The target is Sjogren's syndrome scleroderma autoantigen 1 from a Thermoproteota archaeon, possibly a single domain of it. Its binding site spans a helix bearing hydrophobic and charged side chains, the loops that follow, an exposed strand and part of another helix.

Target sequence: MDEKSREAVTKRMAELLKAGNTMLAESCPDCKVPLFKMKDGKIICPSCNRIAIYVKHGEEESVSRFQTIDRLLSVVVNKLNELEPAIINEYDEIKLKSKIDLMISLIEAYERLIKLKSSSG

The starting design is a 71-residue minibinder: NNHHLYLPGAGPVGPMSPADTEAYIDAMMDALEEFFFMLYAELSDDKRERLIDLYERLPPADFIIAAQLLQ

Modelled complex:
């Protein structure tokens, strides 16, 4: 974190304290700064502004799995988007078949990821 | 029920490495110093003396709680 960003985060943390919010003993895993519990009950990172959520013991992996699945779905969609012009511009029958096979595999991956997200418990 | 914090996109909130612990302490102490000066600017002289005493004597969490009561 550069000096300008650190100063801005430091001032934001001080403003949160002055406003009566509670600095927690826990920190943001990415930003390494204390989390703050706001008066409305939300828990935020003052650096990245993400909202932390309480999960029941034993449900942590399920929430993490949903986030991972969402990221993988985005990757699959991006790869399909990249593949469209590659197929349009492909003249070789063997290479075109290979690209179509890849497209089919990506669609199958998408369907499996959706199924995993739906059946995740 | 005892819930555990989780930060979507970053993962579970858990034990920090020694380097991560140092960064947390640095961030906390910087924020406390800034918080102190913000309060000091607004408080009366008798409350300023009390604020200084609290800052010098108390651990950070205890200081924050006590200092908020001076407002």
């Amino acid at each position: 974190m550069d000096e300008k960003s650190r100063e801005a985060v430091t001032k934001r943390m001080a403003e949160l304290l002055k406003a009566g919010n509670t600095m927690l003993a826990e920190s943001c895993p990415d930003c390494k700064v204390p989390l703050f519990k706001m008066k409305d009950g939300k828990i935020i990172c003052p650096s990245c502004n993400r909202i932390a959520i309480y999960v029941k013991h034993g449900e942590e992996e399920s929430v993490s799995r949903f986030q991972t699945i969402d990221r993988l779905l985005s990757v699959v969609v991006n790869k399909l988007n990249e593949l469209e012009p590659a197929i349009i511009n492909e003249y070789d029958e063997i290479k075109l078949k290979s690209k179509i096979d890849l497209m089919i595999s990506l669609i199958e991956a998408y369907e499996r990821l959706i199924k995993l997200k739906s059946s995740s418990g | 029920n005892n819930h555990h914090l989780y930060l979507p996109g970053a993962g579970p909130v858990g034990p920090m490495s020694p380097a991560d612990t140092e960064a947390y302490i640095d961030a906390m102490m910087d924020a406390l110093e800034e918080f102190f000066f913000m309060l000091y600017a607004e408080l009366s002289d008798d409350k300023r003396e009390r604020l200084i005493d609290l800052y010098e004597r108390l651990p950070p969490a205890d200081f924050i709680i006590a200092a908020q009561l001076l407002q």

Every structure and outcome here is a computed prediction, and none has been measured in an experiment. Each variant is made from the best design so far, called the reference, and compared with it. Mutations are always in the binder.

## Variant 1: Phe35

Phe35, in the binder's first helix, rests against target Ala14, Leu17 and Lys18. What is the predicted effect on binding of asparagine in place of Phe35?

Negative, and strongly so. The binder has no reliable placement on the target. A small polar amide probably cannot cover the hydrophobic patch that the ring occupies.

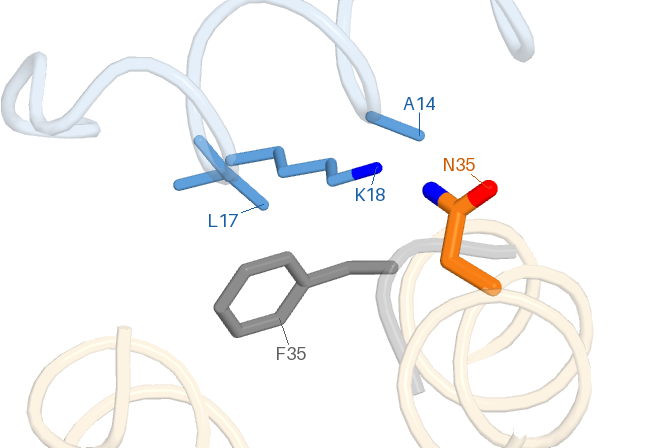
Asparagine (orange) in place of Phe35 (gray), with target Ala14, Leu17 and Lys18 in blue. Here and below, any dashes link polar atoms that lie close in one sampled model; the text goes by what most predictions agree on, which may be fewer bonds.

## Variant 2: Glu34

Neighbouring Glu34 touches target Ala14. Is there any binding benefit from aspartate in place of Glu34?

None is predicted, and it is probably a liability. Aspartate only grazes target Lys18, and binder Phe35 loses contact with target Leu17. Since the charge is unchanged, any cost may come from shorter reach or aspartate's poorer fit in helices.

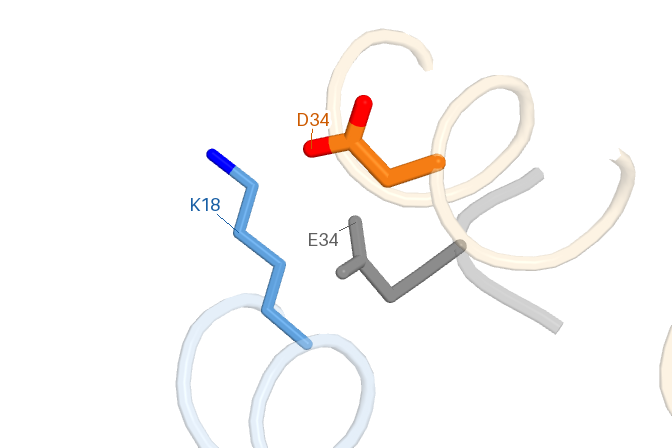
Aspartate in place of Glu34, with target Lys18.

## Variant 3: Ala27 and Ile64

Ala27, in the first helix, brushes target Met13, Val33 and Pro34, while Ile64, in the third, lies against target Leu17 and Met23. What is the verdict on glycine in place of Ala27 with lysine in place of Ile64?

Unfavourable, with weaker predicted binding. The bound arrangement becomes uncertain. Glycine may loosen the helix, and lysine brings charge to a hydrophobic patch, but their effects cannot be separated.

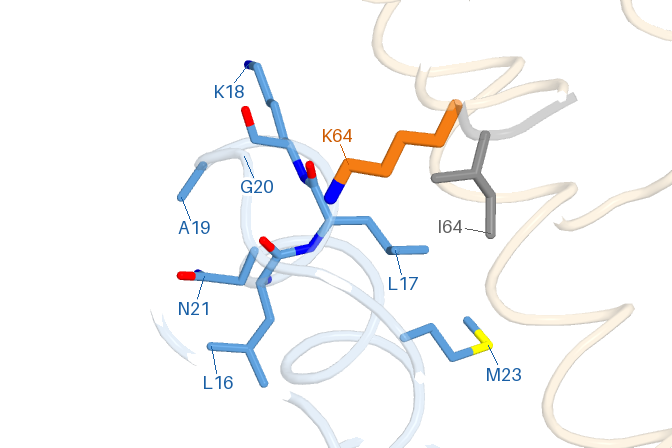
Lysine in place of Ile64, with target residues including Leu17 and Met23.

## Variant 4: Glu42

Glu42, in the first helix, forms a salt bridge with target Lys18. What effect does asparagine in place of Glu42 have on predicted binding?

A negative one. Asparagine makes no lasting target contact, and binder Glu34 pairs with the lysine instead. That substitute bridge apparently does not make up for losing a long, acidic side chain here.

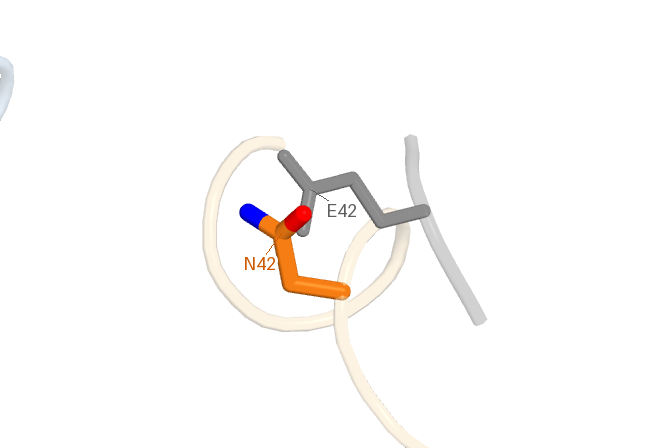
Asparagine in place of Glu42, with no target residue near enough to draw.

## Variant 5: Ala31

Ala31, in the first helix, sits against target Met13. Does binding gain anything from glycine in place of Ala31?

No, it is a predicted liability, and no dependable complex emerges. Losing the methyl group probably removes useful packing and makes the helix more flexible.

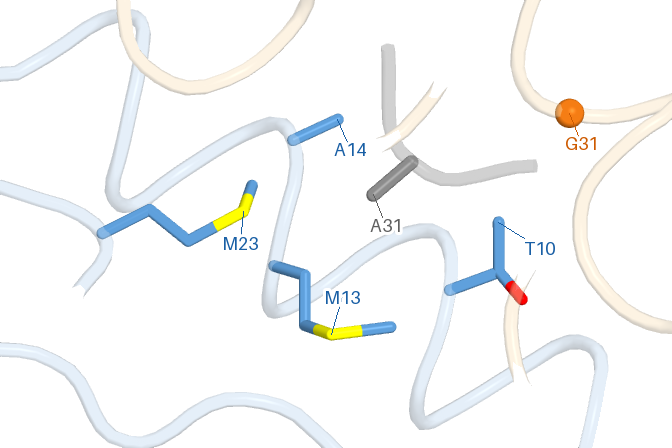
Glycine in place of Ala31, with target Thr10, Met13, Ala14 and Met23.

## Variant 6: Asn1 and Met16

Terminal Asn1 has no persistent target contact, and loop residue Met16 just reaches target Ser27. What is the verdict on tyrosine in place of Asn1 with leucine in place of Met16?

Unfavourable: modelled binding weakens. Tyrosine finds no partner, while leucine meets target Ser27, Lys32 and Pro34. Other contacts form too, but binder Asp20 loses its packing against target Lys32, as does binder Phe35 against target Leu17. These losses may outweigh the gains, though neither mutation can be singled out.

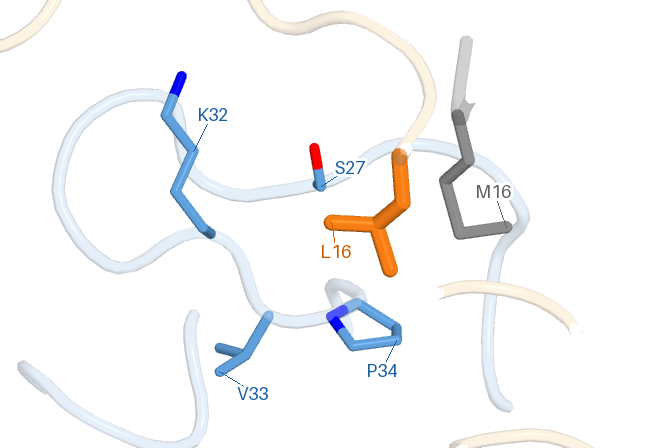
Leucine in place of Met16, with target Ser27, Lys32, Val33 and Pro34.

## Variant 7: Ile64

Ile64 covers target Leu17 and Met23. What is the computed effect on binding of glutamate in place of Ile64?

Negative, by a wide margin. The binder cannot be placed with confidence. Burying a carboxylate against hydrophobic side chains is likely costly, and an intolerance of charge would also fit the earlier lysine variant.

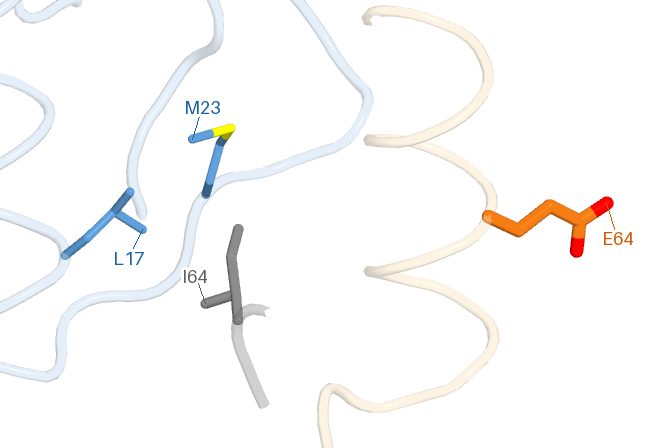
Glutamate in place of Ile64, with target Leu17 and Met23.

## Variant 8: Phe35 and Gln71

Phe35 contacts target Ala14, Leu17 and Lys18, and the binder's terminal Gln71 skims that same lysine. Is there any benefit from threonine in place of Phe35 with proline in place of Gln71?

None: predicted binding is far weaker, with no well-defined complex. Losing the ring is the likelier cause, given the result with asparagine, although proline may contribute.

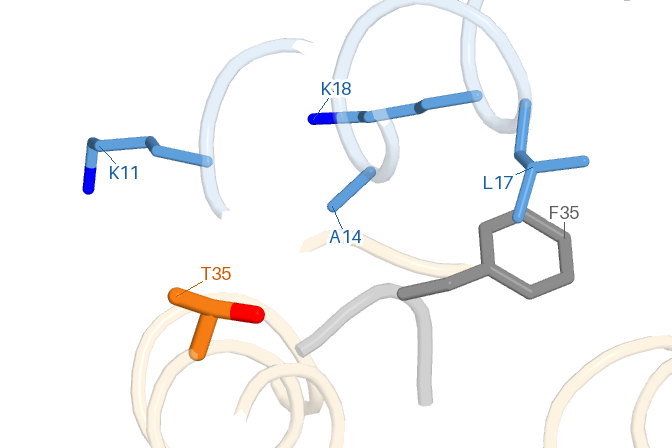
Threonine in place of Phe35, with target Lys11, Ala14, Leu17 and Lys18.

## Variant 9: Tyr24 and Ala61

Tyr24, in the first helix, hydrogen-bonds to the backbone of target Leu24 and touches target Ala25, Ser27, Val33 and Pro34. Ala61, in the third helix, has no consistent target contact. What is the verdict on tryptophan in place of Tyr24 with phenylalanine in place of Ala61?

Favourable: predicted binding improves, and both mutations enter the reference. Tryptophan lies against target Met13, Met23 and Pro34, and phenylalanine reaches target Met23, Ala25 and Pro34. The larger rings plausibly bury enough hydrophobic surface to offset the lost hydrogen bond, but the credit belongs to the pair.

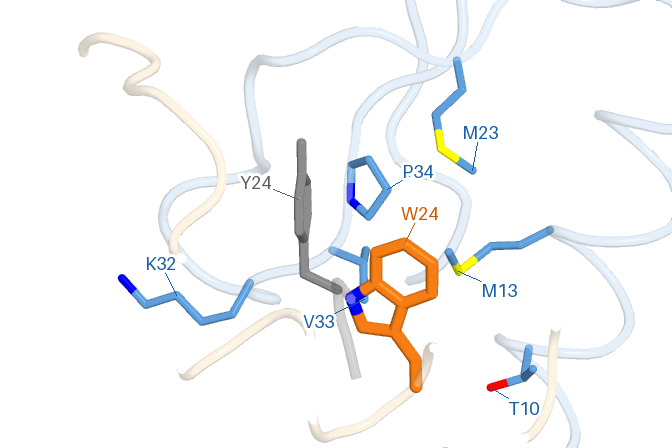
Tryptophan in place of Tyr24, with target residues including Met13, Met23 and Pro34.

## Variant 10: Glu34 and Ile64

In the new reference, Glu34 forms a salt bridge with target Lys18, and Ile64 still covers target Leu17 and Met23. What is the expected effect on binding of asparagine in place of Glu34 with leucine in place of Ile64?

Strongly negative. Asparagine only brushes target Thr10, Lys11 and Ala14, while leucine keeps target Leu17 but loses Met23. The missing charge, the altered hydrophobic shape or both could be responsible.

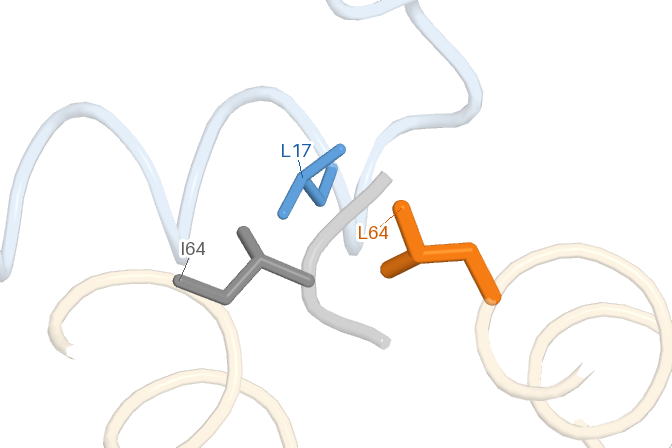
Leucine in place of Ile64, with target Leu17.

## Variant 11: Asp30

Asp30, in the first helix, makes no sustained contact with the target. Does glutamate in place of Asp30 offer any binding benefit?

No, it is computed to be a liability. Glutamate does not engage the target either, so the contacts leave this result unexplained.

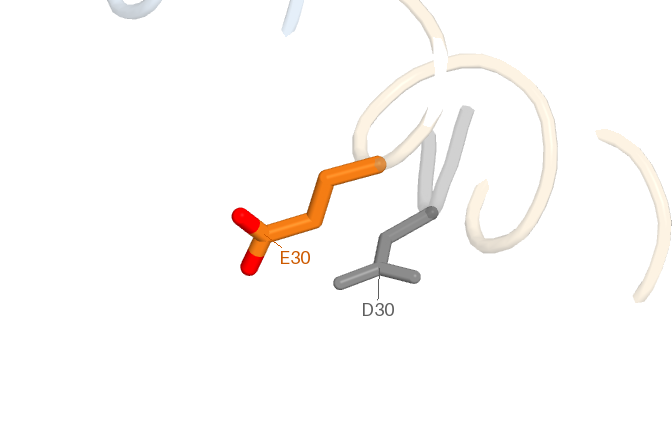
Glutamate in place of Asp30, with no target residue close enough to show.

## Variant 12: Gln68

Gln68, in the third helix, touches target Thr22 and Met23 and hydrogen-bonds to the latter's backbone. What is the verdict on arginine in place of Gln68?

Unfavourable, with much weaker predicted binding. Arginine instead contacts target Lys18 and bonds to its backbone, while binder Met16 and Asp20 lose packing against target Lys32. The longer, charged side chain may fit poorly where a neutral amide sits comfortably.

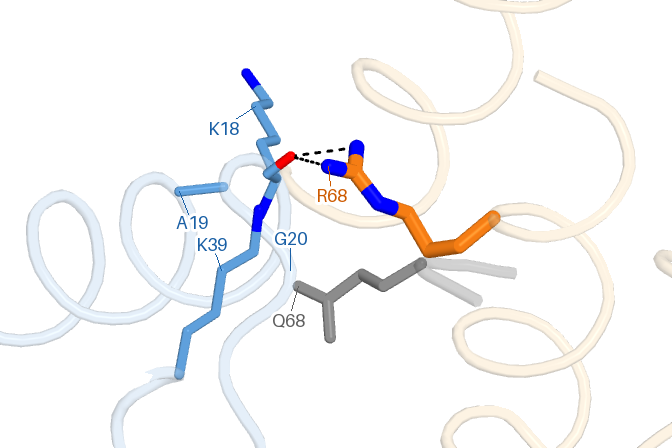
Arginine in place of Gln68, with target Lys18, Ala19, Gly20 and Lys39.

## Variant 13: Asn2 and Ala27

Asn2, just before the binder's first strand, touches target Lys56 and pairs backbones with target His57. Ala27 now rests on target Thr10. What is the predicted effect on binding of glutamate in place of Asn2 with tyrosine in place of Ala27?

Negative. Glutamate keeps the backbone bond but loses target Lys56, and tyrosine reaches target Arg6, Glu7 and Thr10. Binder Met28 loses target Ala14, so the ring may nudge the helix, though either mutation could carry the cost.

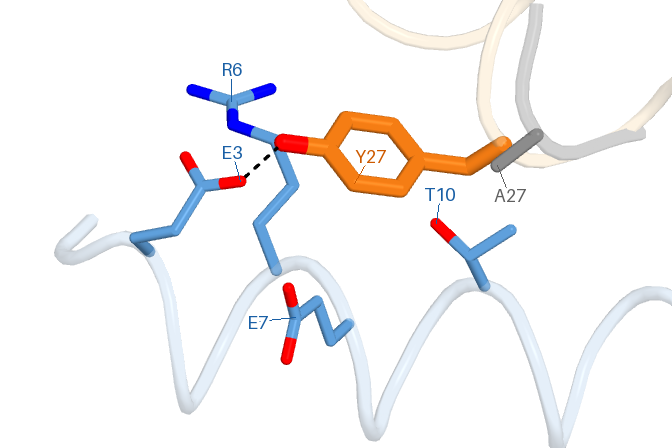
Tyrosine in place of Ala27, with target Glu3, Arg6, Glu7 and Thr10.

## Variant 14: Trp24

Trp24 spans target Met13, Met23 and Pro34. Is anything gained from isoleucine in place of Trp24?

No, binding is expected to weaken. Isoleucine retains target Met13 and Pro34 but misses Met23, which also loses binder Ile65 while gaining binder Met28. A broad ring probably fills this space better than a short, branched side chain.

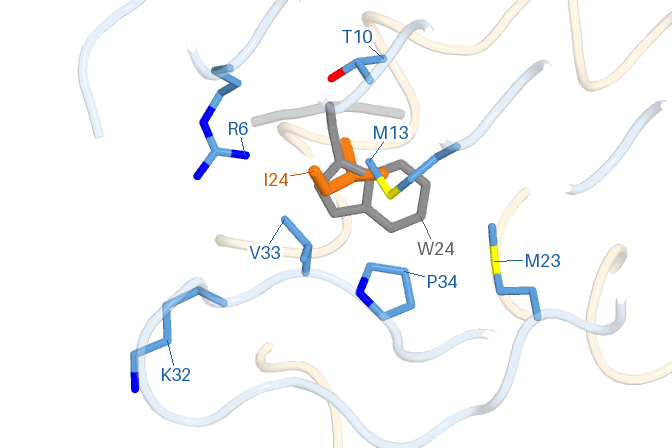
Isoleucine in place of Trp24, with target residues including Met13, Met23 and Pro34.

## Variant 15: Val13 and Ala31

Loop residue Val13 touches target Glu26 and Leu35, and Ala31 now sits against target Ala14. What is the verdict on leucine in place of Val13 with glutamate in place of Ala31?

Very unfavourable for modelled binding. Leucine moves to target Pro29, which binder Leu7 no longer touches, and glutamate meets target Lys11 and Ala14. Both side chains are larger than before, so crowding at either site is plausible.

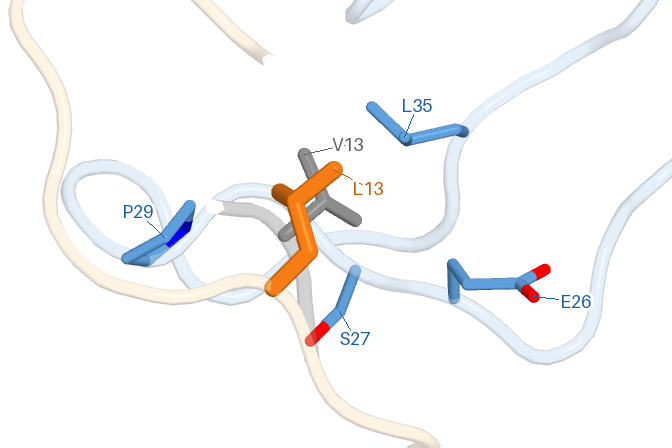
Leucine in place of Val13, with target Glu26, Ser27, Pro29 and Leu35.

## Variant 16: Leu5 and Met16

Leu5, in the first strand, nestles among target Ile43, Ala52, Ile53 and Tyr54. Met16 pairs backbones with target Ala25 and touches target Ser27, Lys32, Val33 and Pro34. What is the computed effect on binding of glutamine in place of Leu5 with isoleucine in place of Met16?

Strongly negative, leaving no trustworthy bound structure. Glutamine puts a polar group into a hydrophobic cluster, a likely cost, but branched isoleucine could also disturb the loop.

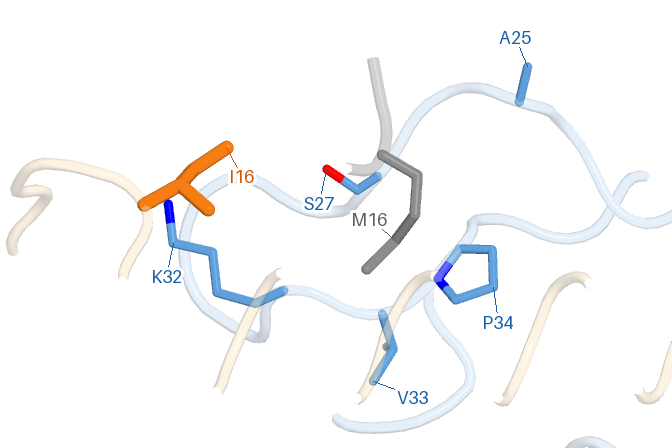
Isoleucine in place of Met16, with target Ala25, Ser27, Lys32, Val33 and Pro34.

## Variant 17: Tyr6

Tyr6, in the first strand, pairs backbones with target Ile53 and lies against target Val55 and Glu60. Is there any binding benefit from phenylalanine in place of Tyr6?

Yes, a predicted benefit, and this variant becomes the reference. Phenylalanine keeps those contacts and adds target Val63, suggesting that the site prefers a ring without a hydroxyl. Distant changes may also matter: binder Asp20 gains a salt bridge with target Lys32, while binder Gly14 and Met16 lose backbone bonds to the target.

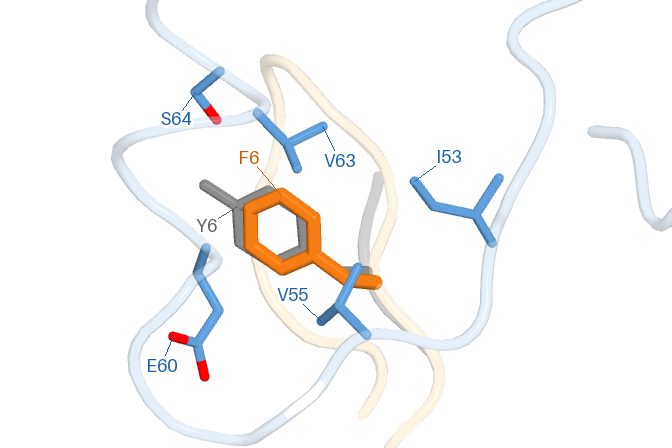
Phenylalanine in place of Tyr6, with target Ile53, Val55, Glu60, Val63 and Ser64.

## Variant 18: Phe6 and Gln68

Phe6 engages target Ile53, Val55, Glu60 and Val63. Gln68 now touches target Gly20 and hydrogen-bonds to the backbones of target Leu17 and Asn21. What is the verdict on tyrosine in place of Phe6 with lysine in place of Gln68?

Unfavourable, with far weaker predicted binding. The binder shifts, tyrosine loses target Val63, and lysine holds no stable contact. Restoring tyrosine undoes a gain, and lysine probably adds to the damage, since arginine also fares badly there.

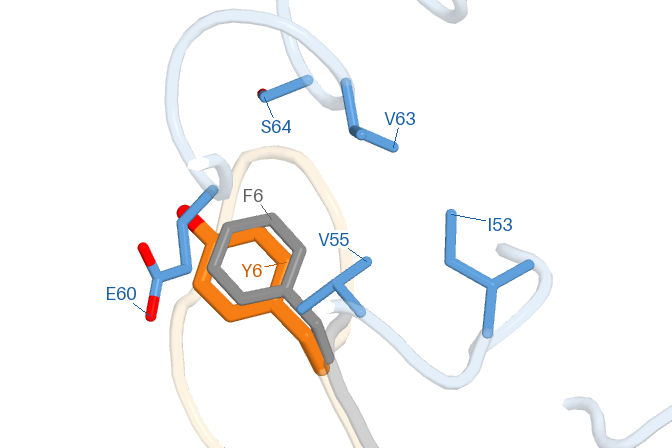
Tyrosine in place of Phe6, with target Ile53, Val55, Glu60, Val63 and Ser64.

## Variant 19: Leu7

Leu7, in the first strand, fits against target Cys28, Pro29, Arg50 and Ala52. What is the predicted effect on binding of arginine in place of Leu7?

Negative, and heavily so. No convincing bound arrangement is found. Arginine probably suits this largely nonpolar spot poorly and may be repelled by target Arg50.

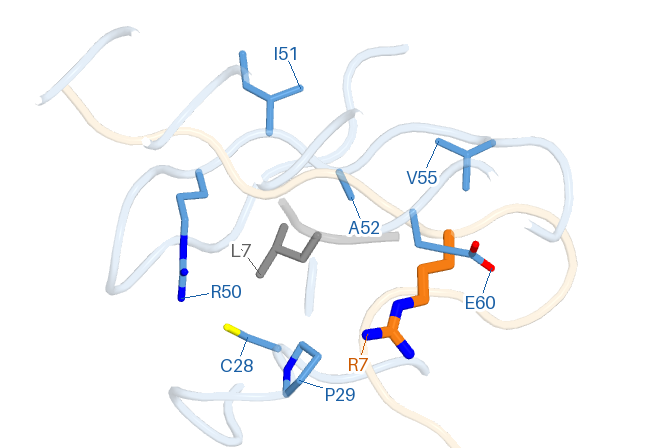
Arginine in place of Leu7, with target residues including Cys28, Pro29, Arg50 and Ala52.

## What the target wants

The best design is variant 17, carrying phenylalanine in place of Tyr6, tryptophan in place of Tyr24 and phenylalanine in place of Ala61. It is predicted to bind far better than the starting design, with a confidently modelled interface.

Final sequence: NNHHLFLPGAGPVGPMSPADTEAWIDAMMDALEEFFFMLYAELSDDKRERLIDLYERLPPFDFIIAAQLLQ

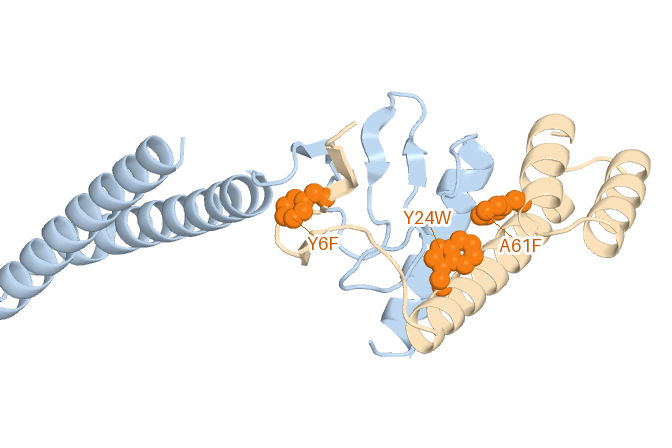
The final complex, with the target pale blue, the binder pale orange and the side chains that differ from the start as orange spheres.

The predictions favour a binder strand that pairs with target Ile53 and Val55 and carries hydrophobic side chains: Leu5, Phe6 and Leu7. Around target Met23 and Pro34, they favour the large rings of binder Trp24 and Phe61 together. Target Leu17 is best covered by binder Phe35 and Ile64, with compact Ala31 close against the same target helix.

Among polar contacts, they favour binder Glu42 opposite target Lys18, the neutral amide of binder Gln68 against the target backbone, and probably glutamate at binder position 34. They argue against charge at binder positions 7 and 64, small polar residues at 35, glycine at 31, isoleucine at 24 and basic residues at 68. Added contacts alone do not ensure better predicted binding, particularly when existing packing is lost in exchange.